The target, a MarR family DNA-binding transcriptional regulator from Pasteurellaceae: MNPLDKLSSLSAQLSQIYAQWAKQYNLTLNELRFLYHINAQGSCSPSEIGDKWSLPKQTVTSVCKQLSQKGFLRFSPDHKDKRAKRIELTPAGLAFTQPMIENLIRLEYQASADFDQEKITLLLTEIERWQAMLNHYLNNQ

The starting binder, a nanobody: QLQLVESGGGLVQAGGSMRLSCAASRNPYIFPEGWHRQAPGKQRELVAKISGDKIKYADSVKGRFTISRDNTKNTVYLQMNSLKVEDTAVYYCAAIDYYTYKTYWGQGTQVTVSS

Co-folded model of the target and the binder:
Amino acid sequence: MNPLDKLSSLSAQLSQIYAQWAKQYNLTLNELRFLYHINAQGSCSPSEIGDKWSLPKQTVTSVCKQLSQKGFLRFSPDHKDKRAKRIELTPAGLAFTQPMIENLIRLEYQASADFDQEKITLLLTEIERWQAMLNHYLNNQ
Amino acid sequence: QLQLVESGGGLVQAGGSMRLSCAASRNPYIFPEGWHRQAPGKQRELVAKISGDKIKYADSVKGRFTISRDNTKNTVYLQMNSLKVEDTAVYYCAAIDYYTYKTYWGQGTQVTVSS
């Protein structure tokens, strides 16, 4: 297995770890990703989350509908684009999300600290550099 | 707004003891991990760091200082014993911002050891 195949496989396995964790809160992985992002930002557009995770438009719309049906999202007009909407957590969404995300971040920190914080920082930096070189040769030659 | 609550410090005689504490306030992404210190005219240097079960001390403080963590309070403590005049410095709590993966520094706590 070449290095890029291995990296892709490891990325898929990492996503499955989070998907399994999300199940205990009756969430899909994408629902968790939305709640995490909105909690960190306060408000955002659905497309911002879609772009971050390379999600199709129909997936973004479906996740917003699912979270709205749970009572967790509300929508407001976007000041910069009147046809666009911003999303934020309702009071119920915030009450659900904050303790869940706080627990998740604490567990992620413990795993990173028990492994090696300095190695993780180096690994992320080198992956970013490698991806930039790959993008250059594949898409900008 | 990110905030570290630092406490302890002040004036102590050589041979004495002092305890510093550093707690993250309200931000779930901030995890205090230890202290660096800076004496006048010197570079900031590591004093003690605790990350998971890994502990590191500067050679100059080994055996005299002890770092510990209370995960339930997201707080680190530095017990400083057998203090020397050379330990006089501003002690800065160092925390990791887990969202950006960068160091977040406290405001600093003056420790003065008199002979």

The site was largely helical. Target Ile105 and Tyr109 offered a hydrophobic surface to CDR1 and CDR3, while CDR2 lay near the target's acidic Asp114 and Glu118. CDR3 also reached target Ala40, Gln41 and Ile120. Numbering is sequential along each chain, not by an antibody scheme. Nothing was measured: all structures and effects on binding were predicted by a model. Each mutant was compared with its parent, the best design up to that point.

## Mutant 1

In CDR3, Ile96 to Gln with Tyr98 to Ala lowered computed binding. Both original residues had rested against target Tyr109, and Tyr98 had also hydrogen-bonded to target Ser112. The mutant could not be placed reliably, perhaps because too little hydrophobic surface remained.

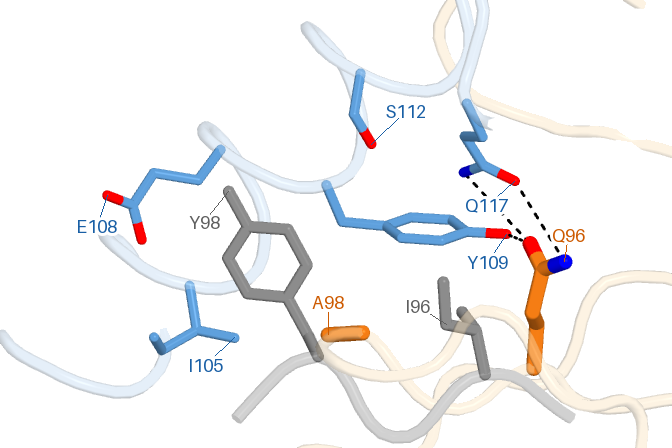
Ile96 to Gln and Tyr98 to Ala, with old side chains gray, new ones orange, and target residues, including Glu108, Tyr109 and Ser112, blue. These views use one predicted model apiece and draw its polar contacts as dashes; the text follows the consensus of the predictions, so the two can differ.

## Mutant 2

Glu33 to Ala in CDR1 with Ile96 to Lys gave a far poorer predicted binder. Both had touched target Tyr109, Glu33 with a hydrogen bond. No dependable pose emerged; removing that bond and putting a charge beside the ring could each have hurt.

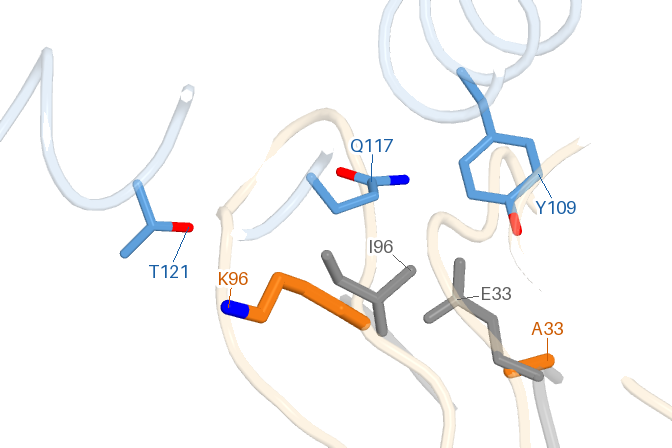
Glu33 to Ala and Ile96 to Lys, laid onto the parent's pose, with target Tyr109 and Gln117.

## Mutant 3

Tyr29 to Trp in CDR1 and Tyr99 to Ile in CDR3 were together predicted to be deleterious. Tyr29 had contacted target Ile105, while Tyr99 had met target Ala40 and hydrogen-bonded to Gln41. The new pose was too uncertain to show why the pair fared worse.

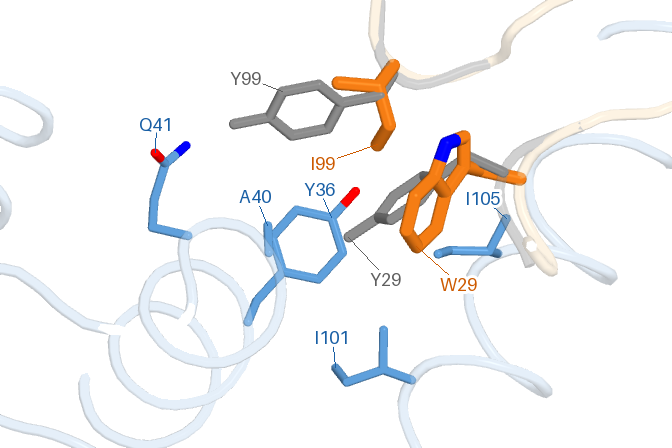
Tyr29 to Trp and Tyr99 to Ile, with target Ala40, Gln41 and Ile105.

## Mutant 4

Computed binding fell sharply with Tyr98 to Lys and Tyr99 to Val. These neighbouring rings had bridged two target patches, Glu108 and Tyr109 on one side and Ala40 and Gln41 on the other. A charged chain and a short one probably could not span them, though the pose was unresolved.

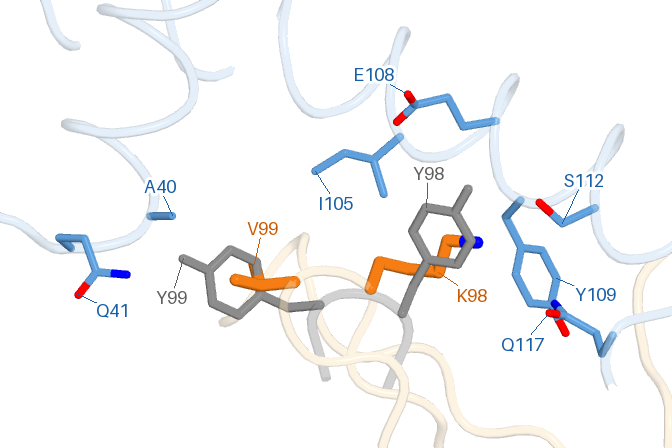
Tyr98 to Lys and Tyr99 to Val, with target Ala40, Gln41, Glu108 and Tyr109.

## Mutant 5

Phe31 to Gln in CDR1 with Tyr99 to Leu made binding much less likely, by the model. Phe31 had covered target Ile105, Arg106 and Tyr109, a surface that polar glutamine presumably suited less well. Leucine lacked the hydroxyl for target Gln41. No reliable complex was found.

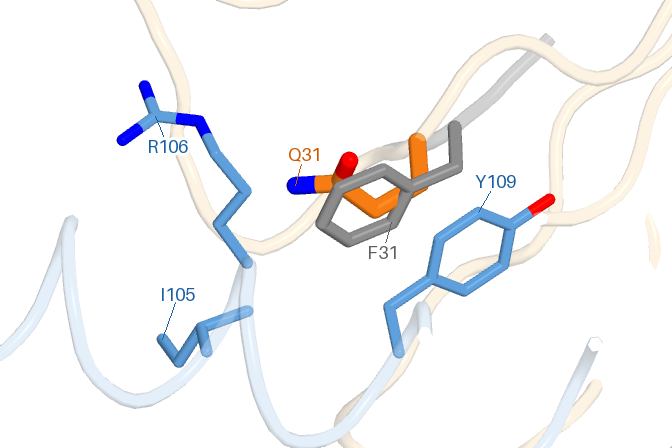
Phe31 to Gln, with target Ile105, Arg106 and Tyr109.

## Mutant 6

Asp53 to Thr in CDR2 with Tyr101 to Trp in CDR3 raised computed binding, and this mutant became the parent. Asp53 had faced the like charge of target Asp114, whereas neutral threonine hydrogen-bonded to it. The larger Trp101 kept tyrosine's contact with target Ile120, added Ser112 and Gln117, and hydrogen-bonded to Thr121. Together these gains apparently outweighed the hydrogen bonds lost by binder Tyr98 and Tyr99.

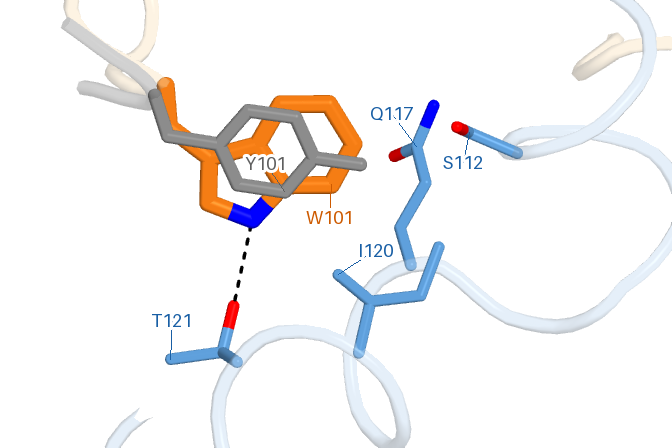
Tyr101 to Trp, with target Ser112, Gln117, Ile120 and Thr121.

## Mutant 7

Pro28 to Met and Phe31 to Ala, both in CDR1, produced a poorer predicted binder. Methionine kept proline's contact with target Glu102, but alanine lost hold of target Ile105, Arg106 and Tyr109. CDR3 made new contacts with those residues, seemingly without making up for the missing ring.

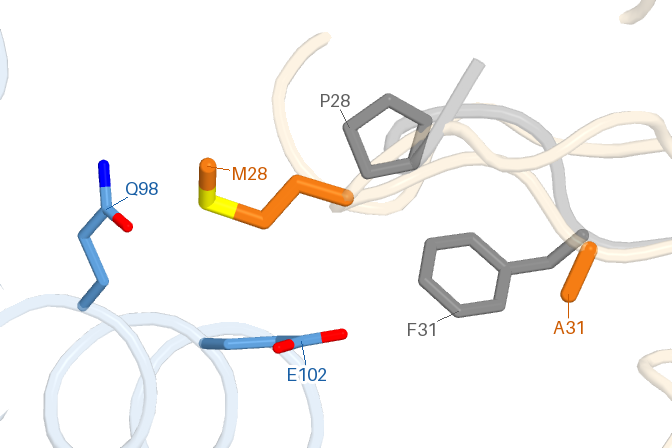
Pro28 to Met and Phe31 to Ala, the parent laid onto the new pose, with target Gln98 and Glu102.

## Mutant 8

In CDR2, Ser51 to Thr with Lys54 to Arg was predicted to be deleterious. Ser51 had hydrogen-bonded to target Gln117, and Lys54 to the target backbone at Asp114 and Phe115. Thr51 only grazed the surface, while Arg54 formed a salt bridge with target Asp116, perhaps a poor exchange for those bonds.

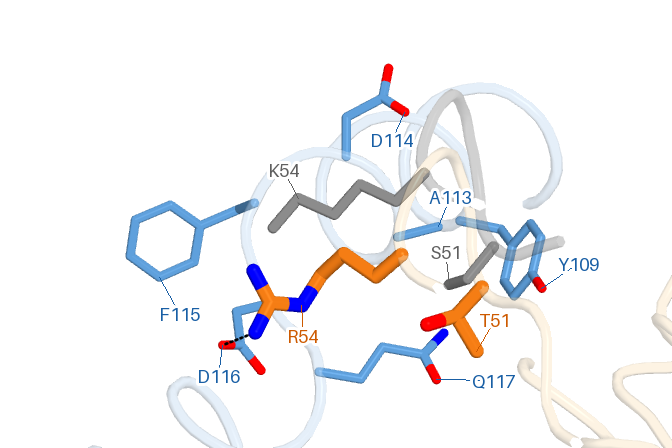
Ser51 to Thr and Lys54 to Arg, with target Asp114, Phe115, Asp116 and Gln117.

## Mutant 9

With Phe31 to Met and Thr53 to Lys, computed binding dropped steeply. The pair removed the flat ring beside target Ile105 and Tyr109 and the hydroxyl bonded to target Asp114. Lysine might have attracted that aspartate, but no trustworthy pose supported the idea.

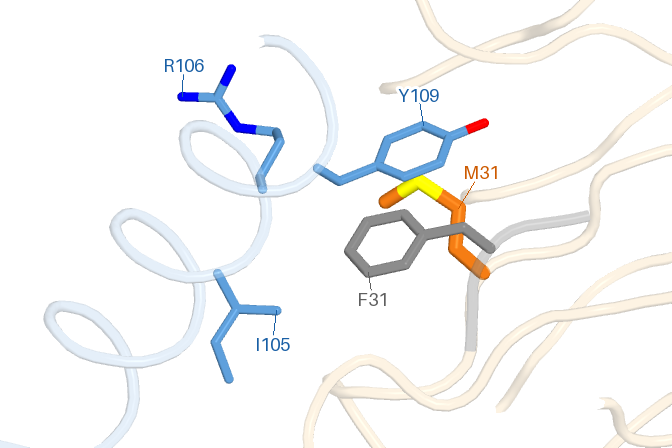
Phe31 to Met, with target Ile105, Arg106 and Tyr109.

## Mutant 10

Tyr98 to Leu and Thr100 to Glu, in CDR3, gave a better predicted binder, which became the parent. Leucine kept tyrosine's contacts with target Ile105, Glu108 and Tyr109. Glu100 merely brushed target Gln41, where threonine had lacked a stable partner. The benefit may have been indirect, since binder Tyr29 gained contacts with target Tyr36, Asn39 and Ala40.

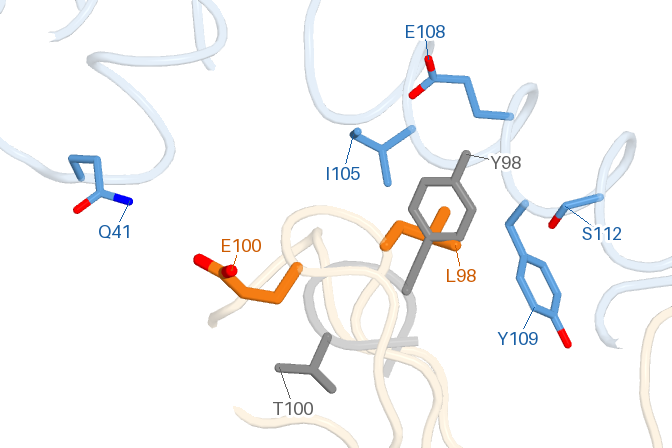
Tyr98 to Leu and Thr100 to Glu, with target Gln41, Ile105, Glu108 and Tyr109.

## Mutant 11

Gly52 to His in CDR2 with Trp101 to Leu was predicted to be strongly deleterious. Histidine settled against target Gln110 and Asp114, where glycine had made little contact. Leucine, however, lost tryptophan's broad packing and its hydrogen bond to target Thr121, a plausible source of the drop.

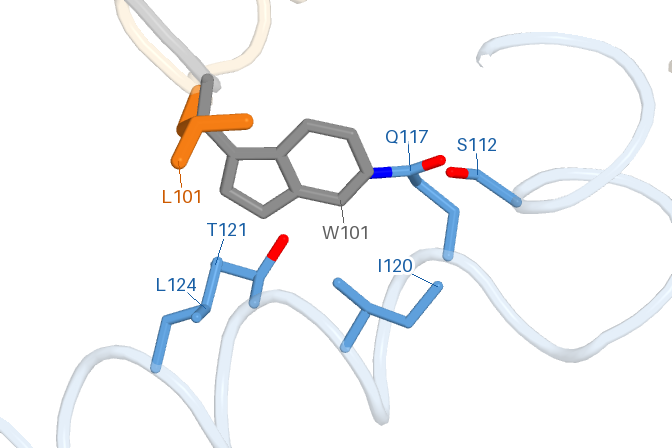
Trp101 to Leu, with target Ser112, Gln117, Ile120, Thr121 and Leu124.

## Mutant 12

Tyr29 to Arg with Ser51 to Gly left the nanobody less likely to bind, by the model. Tyr29 had nestled among target Tyr36, Ala40, Ile101 and Ile105; arginine only skimmed Ile105, suggesting that a charge suited this hydrophobic patch poorly. Binder position 51 made faint contact before and after.

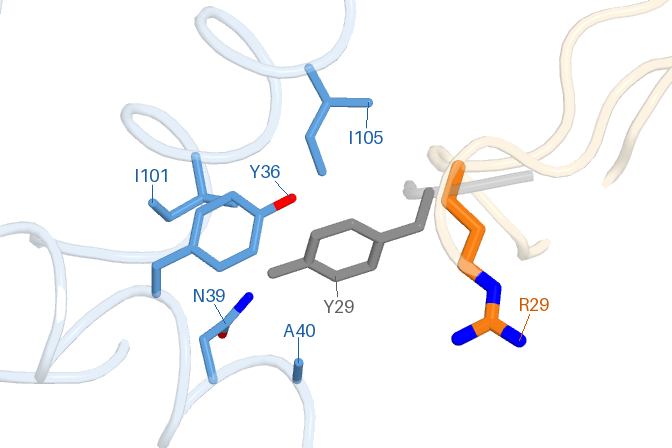
Tyr29 to Arg, with target Tyr36, Asn39, Ala40 and Ile105.

## Mutant 13

Computed binding went up with Tyr29 to Phe and Ile96 to Leu, and both were carried forward. Phe29 gave up tyrosine's hydrogen bonds but stayed against target Tyr36, Ala40 and Ile105, so the hydroxyl appeared dispensable. Leu96, like isoleucine, met target Tyr109. The fit may have improved elsewhere: binder Pro28 reached target Ile105, and binder Ser51 regained its bond to target Gln117.

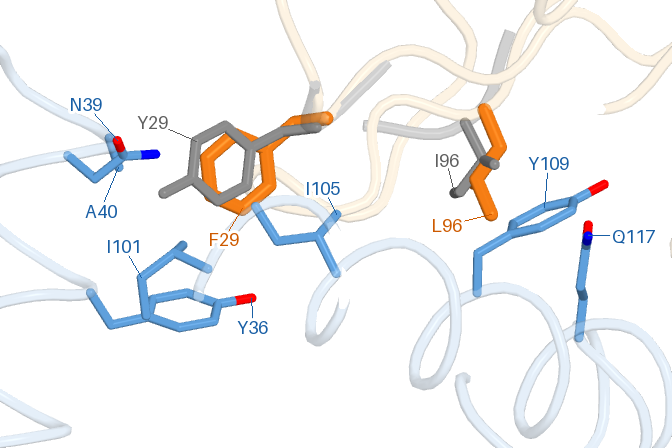
Tyr29 to Phe and Ile96 to Leu, with target Tyr36, Ala40, Ile105 and Tyr109.

## Mutant 14

Phe29 to Ile with Phe31 to Leu yielded a much poorer predicted binder. Of the rings' target partners, Ile29 retained only Ile105, and Leu31 only Tyr109. Hydrophobicity alone seemed insufficient without the breadth of an aromatic ring.

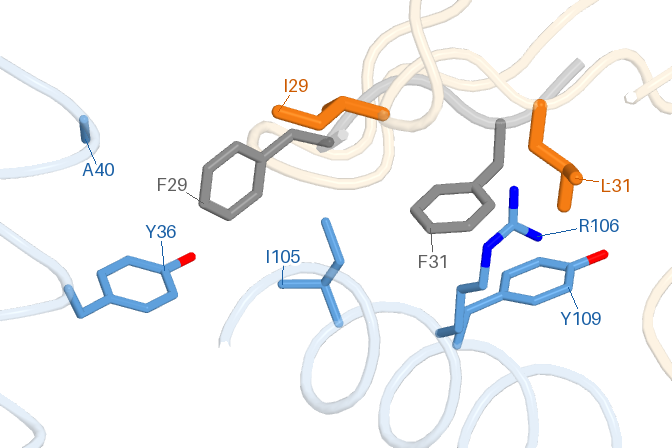
Phe29 to Ile and Phe31 to Leu, with target Tyr36, Ile105, Arg106 and Tyr109.

## Mutant 15

Pro28 to Gly with Glu100 to Asp reduced computed binding. Proline had leaned on target Glu102 and Ile105, whereas glycine scarcely reached Ile105 and may have loosened the loop. Neither acid at binder position 100 made lasting contact.

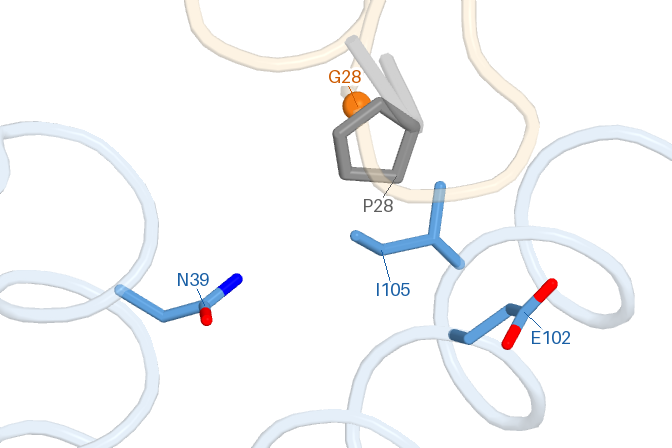
Pro28 to Gly, with target Asn39, Glu102 and Ile105.

## Mutant 16

Phe29 to Leu and Leu96 to Phe made binding far less likely, by the model. Leu29 kept target Ile105 but lost Tyr36 and Ala40. Phe96 extended beyond target Tyr109 to Gln117, which lost its hydrogen bonds to binder Glu33 and Ser51, possibly through crowding.

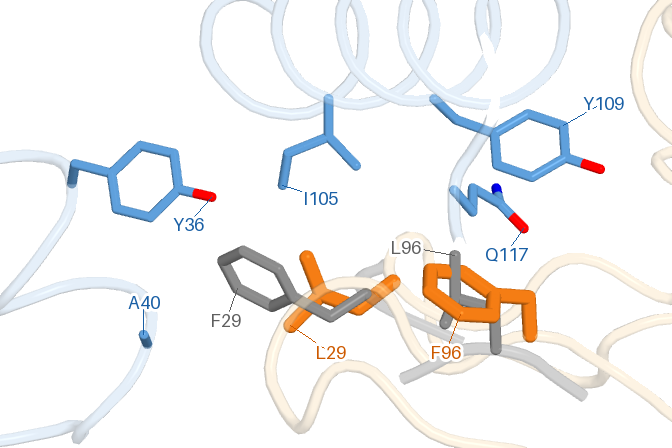
Phe29 to Leu and Leu96 to Phe, with target Tyr36, Ala40, Tyr109 and Gln117.

## What the predictions favored

Mutant 13 was the best design, a far better predicted binder than the start, with a confidently modelled interface. It carried Tyr29 to Phe, Asp53 to Thr, Ile96 to Leu, Tyr98 to Leu, Thr100 to Glu and Tyr101 to Trp.

Its sequence: QLQLVESGGGLVQAGGSMRLSCAASRNPFIFPEGWHRQAPGKQRELVAKISGTKIKYADSVKGRFTISRDNTKNTVYLQMNSLKVEDTAVYYCAALDLYEWKTYWGQGTQVTVSS

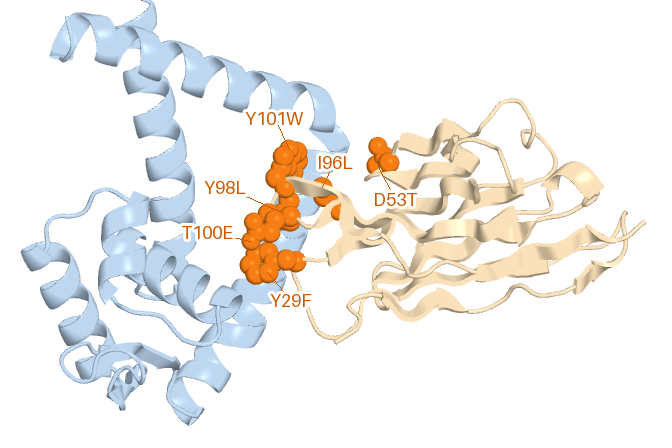
The final complex, target pale blue and binder pale orange, with side chains changed from the start as orange spheres.

Because mutations came in pairs, preferences at single positions remained inferences. The predictions favored phenylalanine at binder positions 29 and 31, covering the target from Tyr36 and Ala40 to Ile105 and Tyr109, with binder Pro28 and Tyr99 alongside. They favored leucines at 96 and 98 against target Tyr109, and tryptophan at 101 against target Ile120 and Thr121. At the polar edge, they favored neutral Thr53 beside target Asp114, Lys54 on the target backbone, and Glu33, Lys49 and Ser51 hydrogen-bonded to target Gln117.

The predictions argued against non-aromatic replacements at binder positions 29, 31, 99 and 101, glycine at 28, and a charge at 53, 96 or 98. Extra bulk was not reliably helpful either, as Trp29 and Phe96 each appeared in a poorer predicted binder.